User: Which surface of the SCP2 domain-containing protein from Triparma does this antibody Fv cover?

Target: MSNVDAIFLKIKEALISSNGAKLTRKFPGSCKFIVDCKGSTKILRISLKAKPIVVETGGDAEEKSDLVVTCSDDTFVKLFDGSLKPQQAFVKKLIKIKGKMSLAMKLQAVVKGVRMYGTRAKL

Starting Fv: VH: QVQLVQSGAEVKKPGSSVKVSCKASGGTFSDYFISWVRQAPGQGLEWMGGIFPILGIINYAQKFQGRVTITADESTSTAYMELSSLRSEDTAVYYCARKGTDDSDFEFWGQGTLVTVSS VL: DIQMTQSPSSLSASVGDRVTITCRASQSIYYLLNWYQQKPGKAPKLLIYAADSLESGVPSRFSGSGSGTDFTLTISSLQPEDFATYYCQQDADFPFTFGQGTKVEIK

Predicted structure:
């Protein structure tokens, strides 16, 4: 299992967990993560306004989402382990963000919440 | 503790401009959304616009489009709101606010800046 | 723009009363609704975010409910320090508009 696959699973577990409602309610939209894994592509699709919510790997890179985030596998891992701040990643063009900017603002809170989910579970 | 400290009250003539500053002490600006909100005497709160420096997002309410400019200086942790072509109905208290990012982050408001527009 | 309509515009109540304030959005804002308290001469104070999440340090007598277009702020047992004006605000989409406010007066 690659580090990207492990993070995708962690995102899914956090969002469907009993505490996930706080995260899902903060992001009324759909988001696609497109991660370049050294020449291959891994995709995570999330829709938190759907009932039931959608958290699925794979799919068509051309399928529409309200927000699309594109980065390398190294960048993706660092964002979700906290060693790279979203500000640094965006300014250095290590991530590309397309779509509705009011949703882009809300994604930061979701990413932080997913990261803290794993930390809290160890307690 | 984070504080947002705004510049002092101003008296302006119609047709002039005002620039209000909002400085964060004990904290940062660049990774937070900063809103500007005004309140005319005896009236409700009115959202004017905001800036999220980390993503390069700037948005203005349509009512103020063309008259308002919101900027941030990360080196001084200071946001600015400039309102031009002032009218008497622009007399208000102007607030800045730094929005919280999650459950562990507080929202902070500046003390407000009274801008009086009179001839 | 998403328009926010509060009701009532003002009310008077006694200490210990249950107070309910409503807010309606002109289109669905999901759960993205904030409640603020403002006392005369002071900046607004965030009470509730995401419709029903209590801001840290806010007394538990304050609660929020609702989703979509209809939202409610409840004060379960009104206290003398709750004399203030209350505002709802949506932060689902720009511009992040406020309701017109509800003034709560203590008898």
């Amino acid at each position: 299992m690659s580090n990207v696959d492990a993070i995708f699973l962690k995102i899914k577990e956090a969002l469907i967990s009993s505490n996930g409602a706080k995260l899902t309610r903060k992001f009324p939209g759909s988001c696609k993560f497109i991660v370049d894994c050294k020449g291959s592509t891994k995709i995570l699709r999330i829709s938190l306004k759907a009932k039931p919510i959608v958290v699925e790997t794979g799919g068509d890179a051309e399928e529409k989402s309200d927000l699309v985030v594109t980065c390398s596998d190294d960048t993706f891992v660092k964002l979700f382990d906290g060693s790279l701040k979203p500000q640094q990643a965006f300014v250095k063009k290590l991530i590309k963000i397309k779509g509705k900017m009011s949703l882009a603002m809300k994604l930061q809170a979701v990413v932080k919440g997913v990261r803290m989910y794993g930390t809290r579970a160890k307690l | 503790q984070v504080q947002l400290v705004q510049s002092g009250a101003e008296v302006k003539k119609p047709g002039s401009s005002v620039k209000v500053s909002c400085k964060a002490s004990g904290g940062t600006f660049s990774d937070y959304f900063i809103s500007w909100v005004r309140q005319a005497p005896g009236q409700g709160l009115e959202w004017m616009g905001g800036i999220f420096p980390i993503l390069g997002i700037i948005n203005y309410a349509q009512k103020f489009q063309g008259r308002v400019t919101i900027t941030a200086d990360e080196s001084t942790s200071t946001a600015y709101m400039e309102l031009s072509s002032l009218r008497s109905e622009d007399t208000a208290v102007y607030y800045c606010a730094r929005k919280g990012t999650d459950d562990s982050d507080f929202e902070f408001w500046g003390q407000g800046t009274l801008v009086t527009v009179s001839s | 723009d998403i328009q926010m309509t509060q009701s009532p515009s003002s009310l008077s109540a006694s200490v210990g009363d249950r107070v309910t304030i409503t807010c309606r959005a002109s289109q669905s804002i999901y759960y993205l609704l904030n409640w603020y308290q403002q006392k005369p001469g002071k900046a607004p104070k965030l009470l509730i975010y995401a419709a029903d999440s209590l801001e840290s340090g806010v007394p538990s007598r304050f609660s929020g409910s609702g989703s979509g277009t209809d939202f409610t702020l409840t004060i379960s047992s009104l206290q003398p320090e709750d004399f203030a004006t209350y505002y709802c605000q949506q932060d689902a989409d720009f511009p992040f508009t406020f309701g017109q406010g509800t003034k709560v007066e203590i008898k």

Expert: It covers a largely helical surface, where an exposed hydrophobic patch around Met105 is bordered by basic residues, including Arg25, Lys100, Lys106 and Lys112. Numbering is sequential along each chain, not by an antibody scheme. All structures and binding outcomes here are computed predictions, not measurements. Each design is compared with the template, the best design so far.

User: What does light-chain tyrosine 30 to leucine do?

Expert: It is predicted to destabilize the complex greatly. In CDR-L1, Tyr30 rests against target Arg25 and Pro28 and hydrogen-bonds to the backbone of Leu48. Leucine has neither ring nor hydroxyl, and the model finds no reliable binding arrangement. Tyrosine stays.

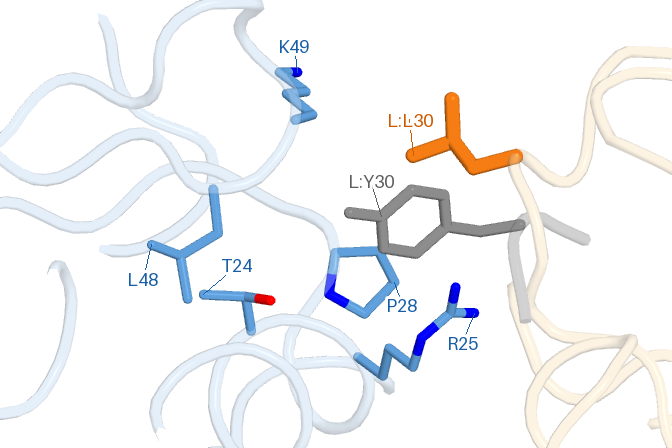
Light-chain tyrosine 30 (gray) to leucine (orange), with target residues including Arg25, Pro28 and Leu48 (blue). In every panel, a dashed line is a polar contact in that particular model; some don't hold up in repeat predictions, and the text doesn't count them.

User: And its neighbor, light-chain tyrosine 31 to threonine?

Expert: The prediction is a less stable complex, so the template stands. Tyr31 lies against target Arg25, and aromatic rings pair well with arginine's flat, charged end. Threonine probably cannot replace that surface, though this design's placement is uncertain.

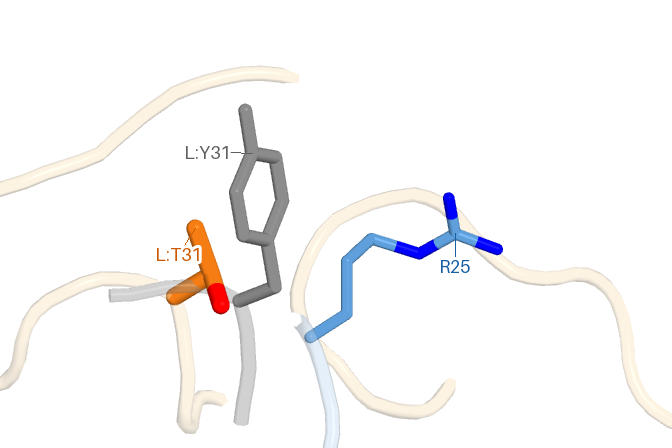
Light-chain tyrosine 31 to threonine, with target Arg25.

User: What about light-chain tyrosine 30 to glutamate?

Expert: This substitution is predicted to destabilize the complex and is dropped. Glutamate could in principle pair with target Arg25, but no dependable pose emerges. Charge alone seems a poor replacement for tyrosine's packing.

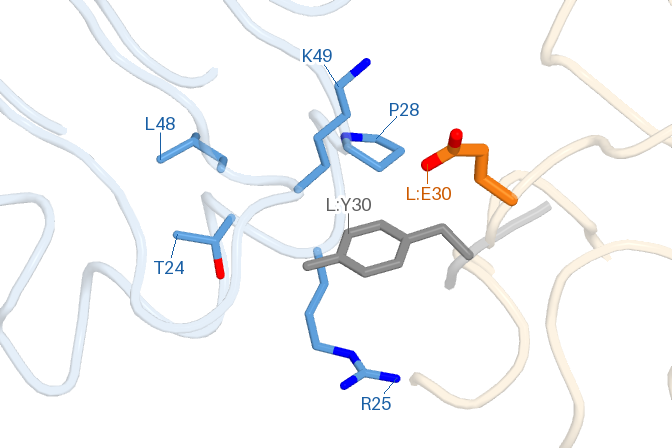
Light-chain tyrosine 30 to glutamate, with target Arg25, Pro28 and Leu48.

User: Light-chain tyrosine 31 to leucine?

Expert: A large destabilization is predicted, and tyrosine is retained. The model cannot place this antibody with confidence, but the outcome suggests that hydrophobicity alone does not reproduce the ring's contact with target Arg25.

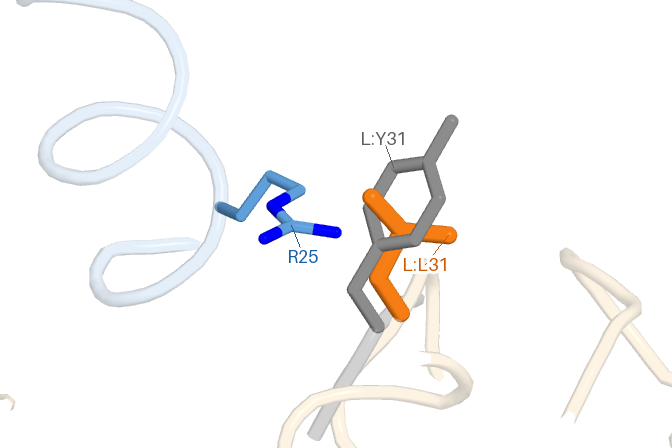
Light-chain tyrosine 31 to leucine, with target Arg25.

User: How does light-chain leucine 32 to glutamine fare?

Expert: It is predicted to stabilize the complex and becomes the template. Leu32 sits against target Lys26, Pro28 and Lys106. Glutamine keeps the Pro28 contact while hydrogen-bonding to Lys106 and the Arg25 backbone, so its amide appears better suited to these polar surroundings. Nearby, light-chain Asp91 gains a salt bridge to Lys106.

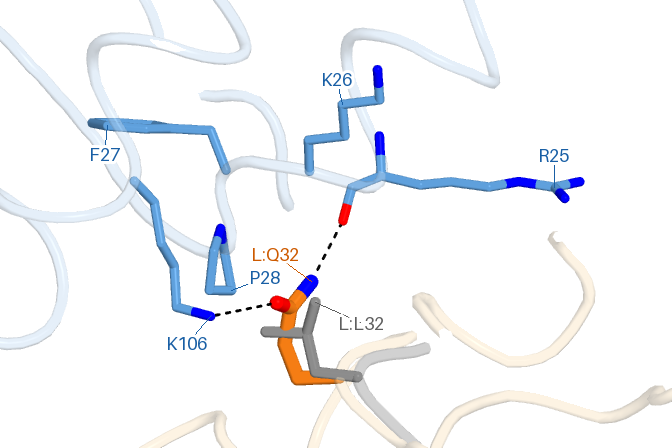
Light-chain leucine 32 to glutamine, with target Arg25, Lys26, Pro28 and Lys106.

User: What happens with heavy-chain isoleucine 54 to alanine?

Expert: The complex is predicted to become more stable, and alanine joins the template. In CDR-H2, Ile54 touches target Gln87 and Val91, whereas alanine touches only Gln87. Losing a contact does not explain the gain; perhaps the smaller side chain fits more easily against this helix.

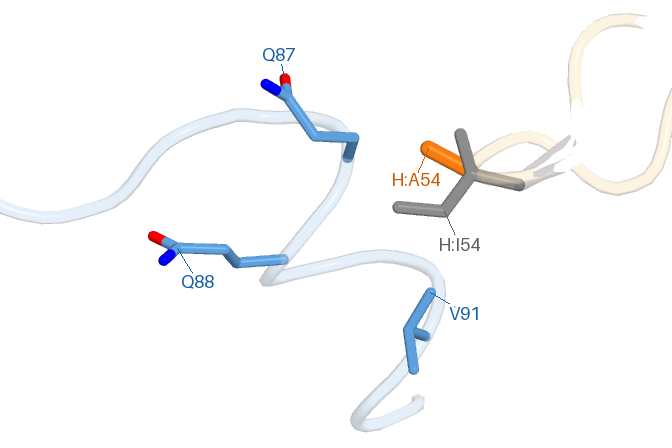
Heavy-chain isoleucine 54 to alanine, with target Gln87, Gln88 and Val91.

User: And light-chain alanine 92 to leucine?

Expert: Predicted stability is essentially unchanged, so alanine stays. Either residue hydrogen-bonds through its backbone to target Ser102 from CDR-L3. Leucine also reaches Pro28, without evident benefit.

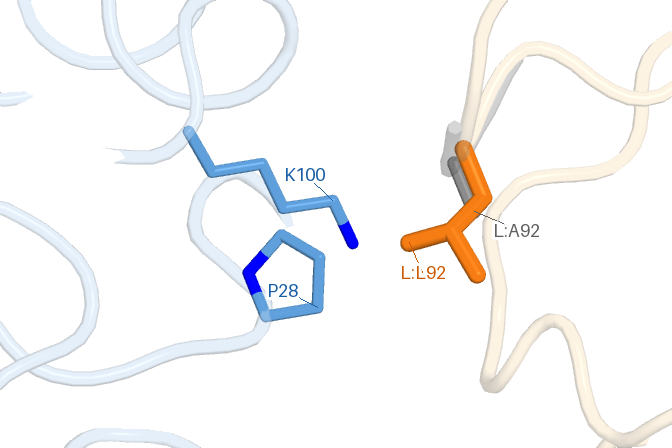
Light-chain alanine 92 to leucine, with target Pro28 and Lys100.

User: Light-chain phenylalanine 96 to valine?

Expert: Valine is predicted to destabilize the complex and is not kept. Phe96 presses on target Met105, whose flexible, sulfur-containing side chain suits aromatic partners. Valine, probably too short, makes no lasting target contact. Heavy-chain Ser104 also loses its hydrogen bond to Lys112.

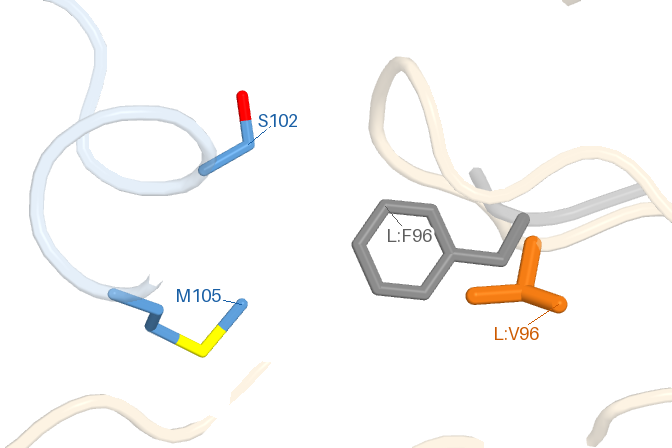
Light-chain phenylalanine 96 to valine, with target Ser102 and Met105.

User: What does heavy-chain leucine 55 to glycine do?

Expert: It leaves predicted stability about level, and the template is unchanged. Leu55 only grazes the target's hydrophobic patch, and glycine just brushes Phe90. Neighbors may compensate: heavy-chain Phe52 shifts from Met105 to Phe90, Ile57 also reaches Phe90, and Ala54 trades Gln87 for Val91.

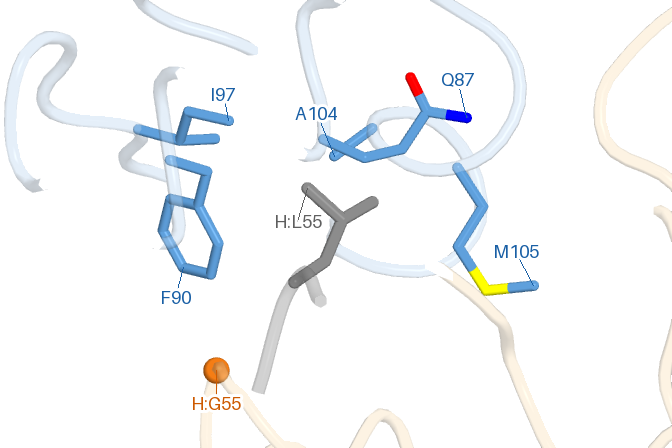
Heavy-chain leucine 55 to glycine, with target Phe90, Ile97 and Met105.

User: How about light-chain tyrosine 31 to asparagine?

Expert: Destabilization is predicted, so Tyr31 remains. Asparagine only skims target Arg25 and Pro28. Light-chain Tyr30 loses its Arg25 packing and Leu48 hydrogen bond, and Gln32 its bond to the Arg25 backbone. New heavy-chain salt bridges to Lys22 and Lys112 apparently cannot compensate. Together with threonine and leucine, this suggests that the ring helps seat the whole loop.

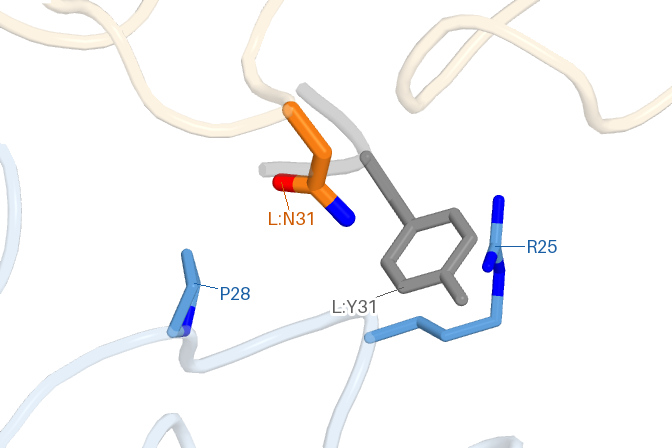
Light-chain tyrosine 31 to asparagine, with target Arg25 and Pro28.

User: Light-chain aspartate 93 to alanine?

Expert: This is predicted to destabilize the complex, and aspartate is kept. Asp93 forms a salt bridge with target Lys100 and a hydrogen bond with Ser102. Alanine's methyl group can make neither and hardly reaches those residues, which likely explains the loss.

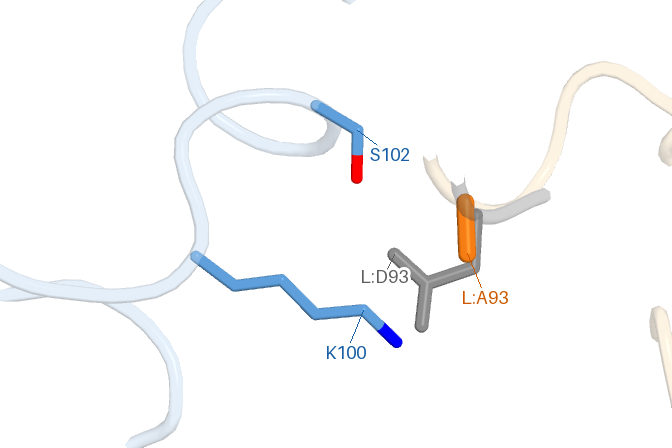
Light-chain aspartate 93 to alanine, with target Lys100 and Ser102.

User: And heavy-chain serine 104 to aspartate?

Expert: No appreciable change in stability is predicted, so serine stays. In CDR-H3, its hydrogen bond to target Lys112 becomes a salt bridge. That lysine already pairs with heavy-chain Asp102, so another acid may add little.

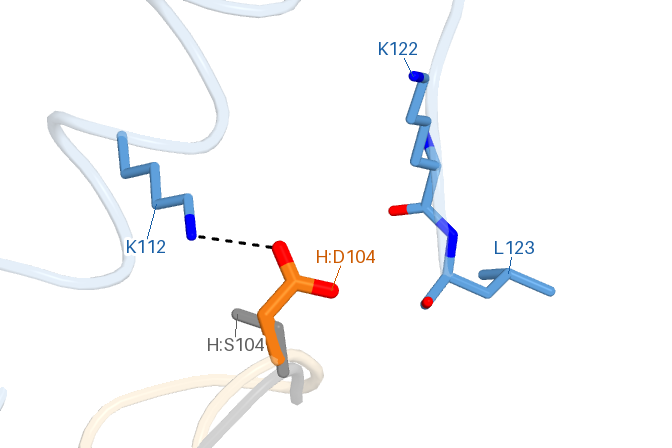
Heavy-chain serine 104 to aspartate, with target Lys112, Lys122 and Leu123.

User: What about light-chain tyrosine 30 to tryptophan?

Expert: The complex is predicted to be about equally stable, and the template keeps tyrosine. Tryptophan preserves the packing on target Arg25, Pro28 and Lys49 and adds Thr24, but lacks the Leu48 hydrogen bond. Given the leucine and glutamate outcomes, a broad aromatic face seems to matter more than that bond.

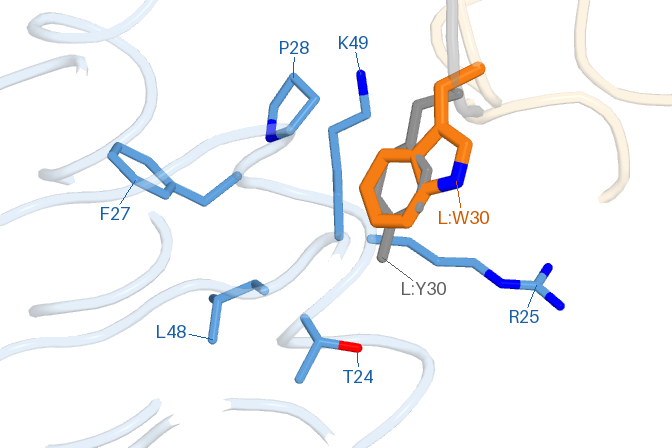
Light-chain tyrosine 30 to tryptophan, with target Thr24, Arg25, Pro28, Leu48 and Lys49.

User: How does heavy-chain phenylalanine 29 to leucine fare?

Expert: It is predicted to stabilize the complex greatly, making this design the template. Neither residue makes sustained contact with the target, so the effect is presumably indirect, perhaps a reshaping of CDR-H1. Heavy-chain Asp31 gains hydrogen bonds to target Gln87 and Gln88, and Phe52 now meets Gln87. Meanwhile, light-chain Phe94 leaves Met105, and Asp93 stops packing against Lys100 but keeps its salt bridge.

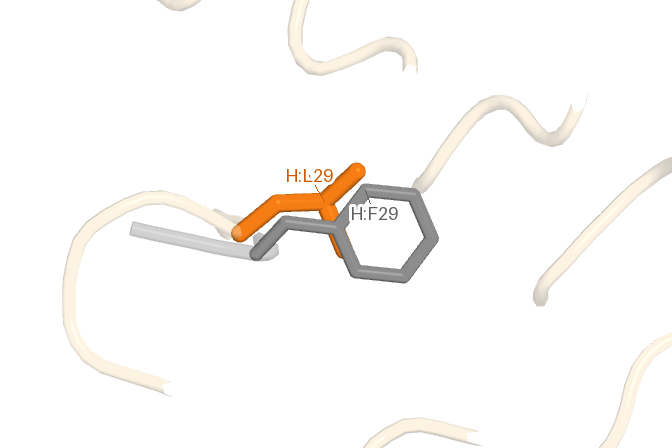
Heavy-chain phenylalanine 29 to leucine, with no target residue near enough to be drawn.

User: And light-chain phenylalanine 94 to aspartate?

Expert: The model predicts a sharp destabilization, so phenylalanine stays. Phe94 lies against target Ser102, while aspartate finds no stable partner. Heavy-chain Asp31 loses its bond to Gln88, and Leu55 leaves Gln87 and Met105. Removing the ring, or placing a charge near the hydrophobic patch, may unsettle both chains.

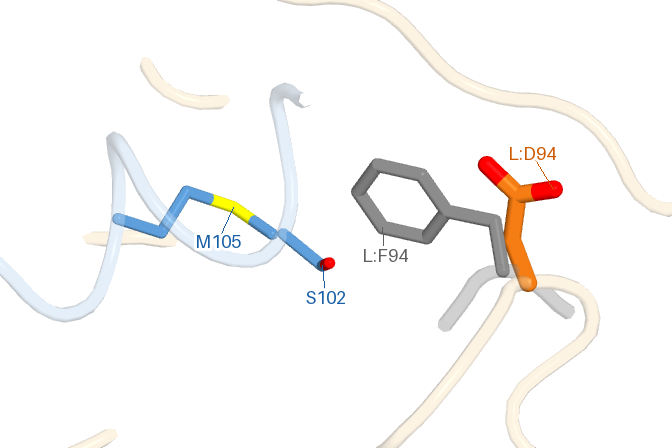
Light-chain phenylalanine 94 to aspartate, with target Ser102 and Met105.

User: Which design is best overall?

Expert: The one combining light-chain leucine 32 to glutamine, heavy-chain isoleucine 54 to alanine and heavy-chain phenylalanine 29 to leucine. Its interface is confidently modelled, and its complex is predicted to be far more stable than the starting one.

Final Fv: VH: QVQLVQSGAEVKKPGSSVKVSCKASGGTLSDYFISWVRQAPGQGLEWMGGIFPALGIINYAQKFQGRVTITADESTSTAYMELSSLRSEDTAVYYCARKGTDDSDFEFWGQGTLVTVSS VL: DIQMTQSPSSLSASVGDRVTITCRASQSIYYQLNWYQQKPGKAPKLLIYAADSLESGVPSRFSGSGSGTDFTLTISSLQPEDFATYYCQQDADFPFTFGQGTKVEIK

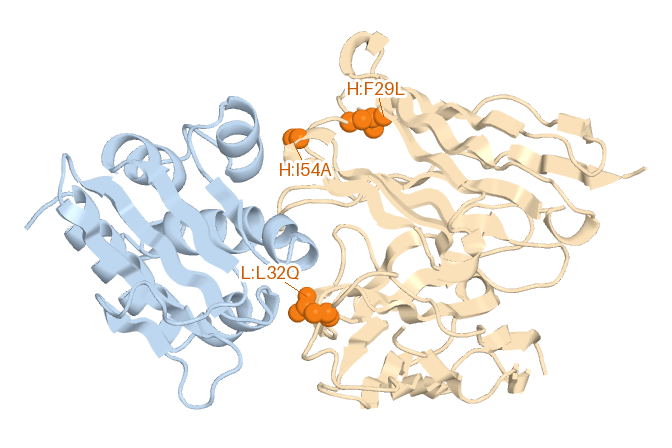
The final complex, with the target pale blue, the antibody pale orange and the substituted side chains as orange spheres.

User: So what does this target want from a binder?

Expert: The predictions favor aromatic rings at light-chain positions 30 and 31 against target Arg25, at 94 against Ser102 and at 96 against Met105. They favor polar partners for the target's lysines: light-chain Gln32 for Lys106 and Asp93 for Lys100. In the heavy chain, they prefer a small alanine at 54, beside target Gln87, and leucine at 29, just outside the interface.

They argue against replacing those rings with smaller aliphatic, polar or acidic side chains, or removing the acid at light-chain 93. Extra bulk at light-chain 92 and extra charge at heavy-chain 104 bring no predicted gain.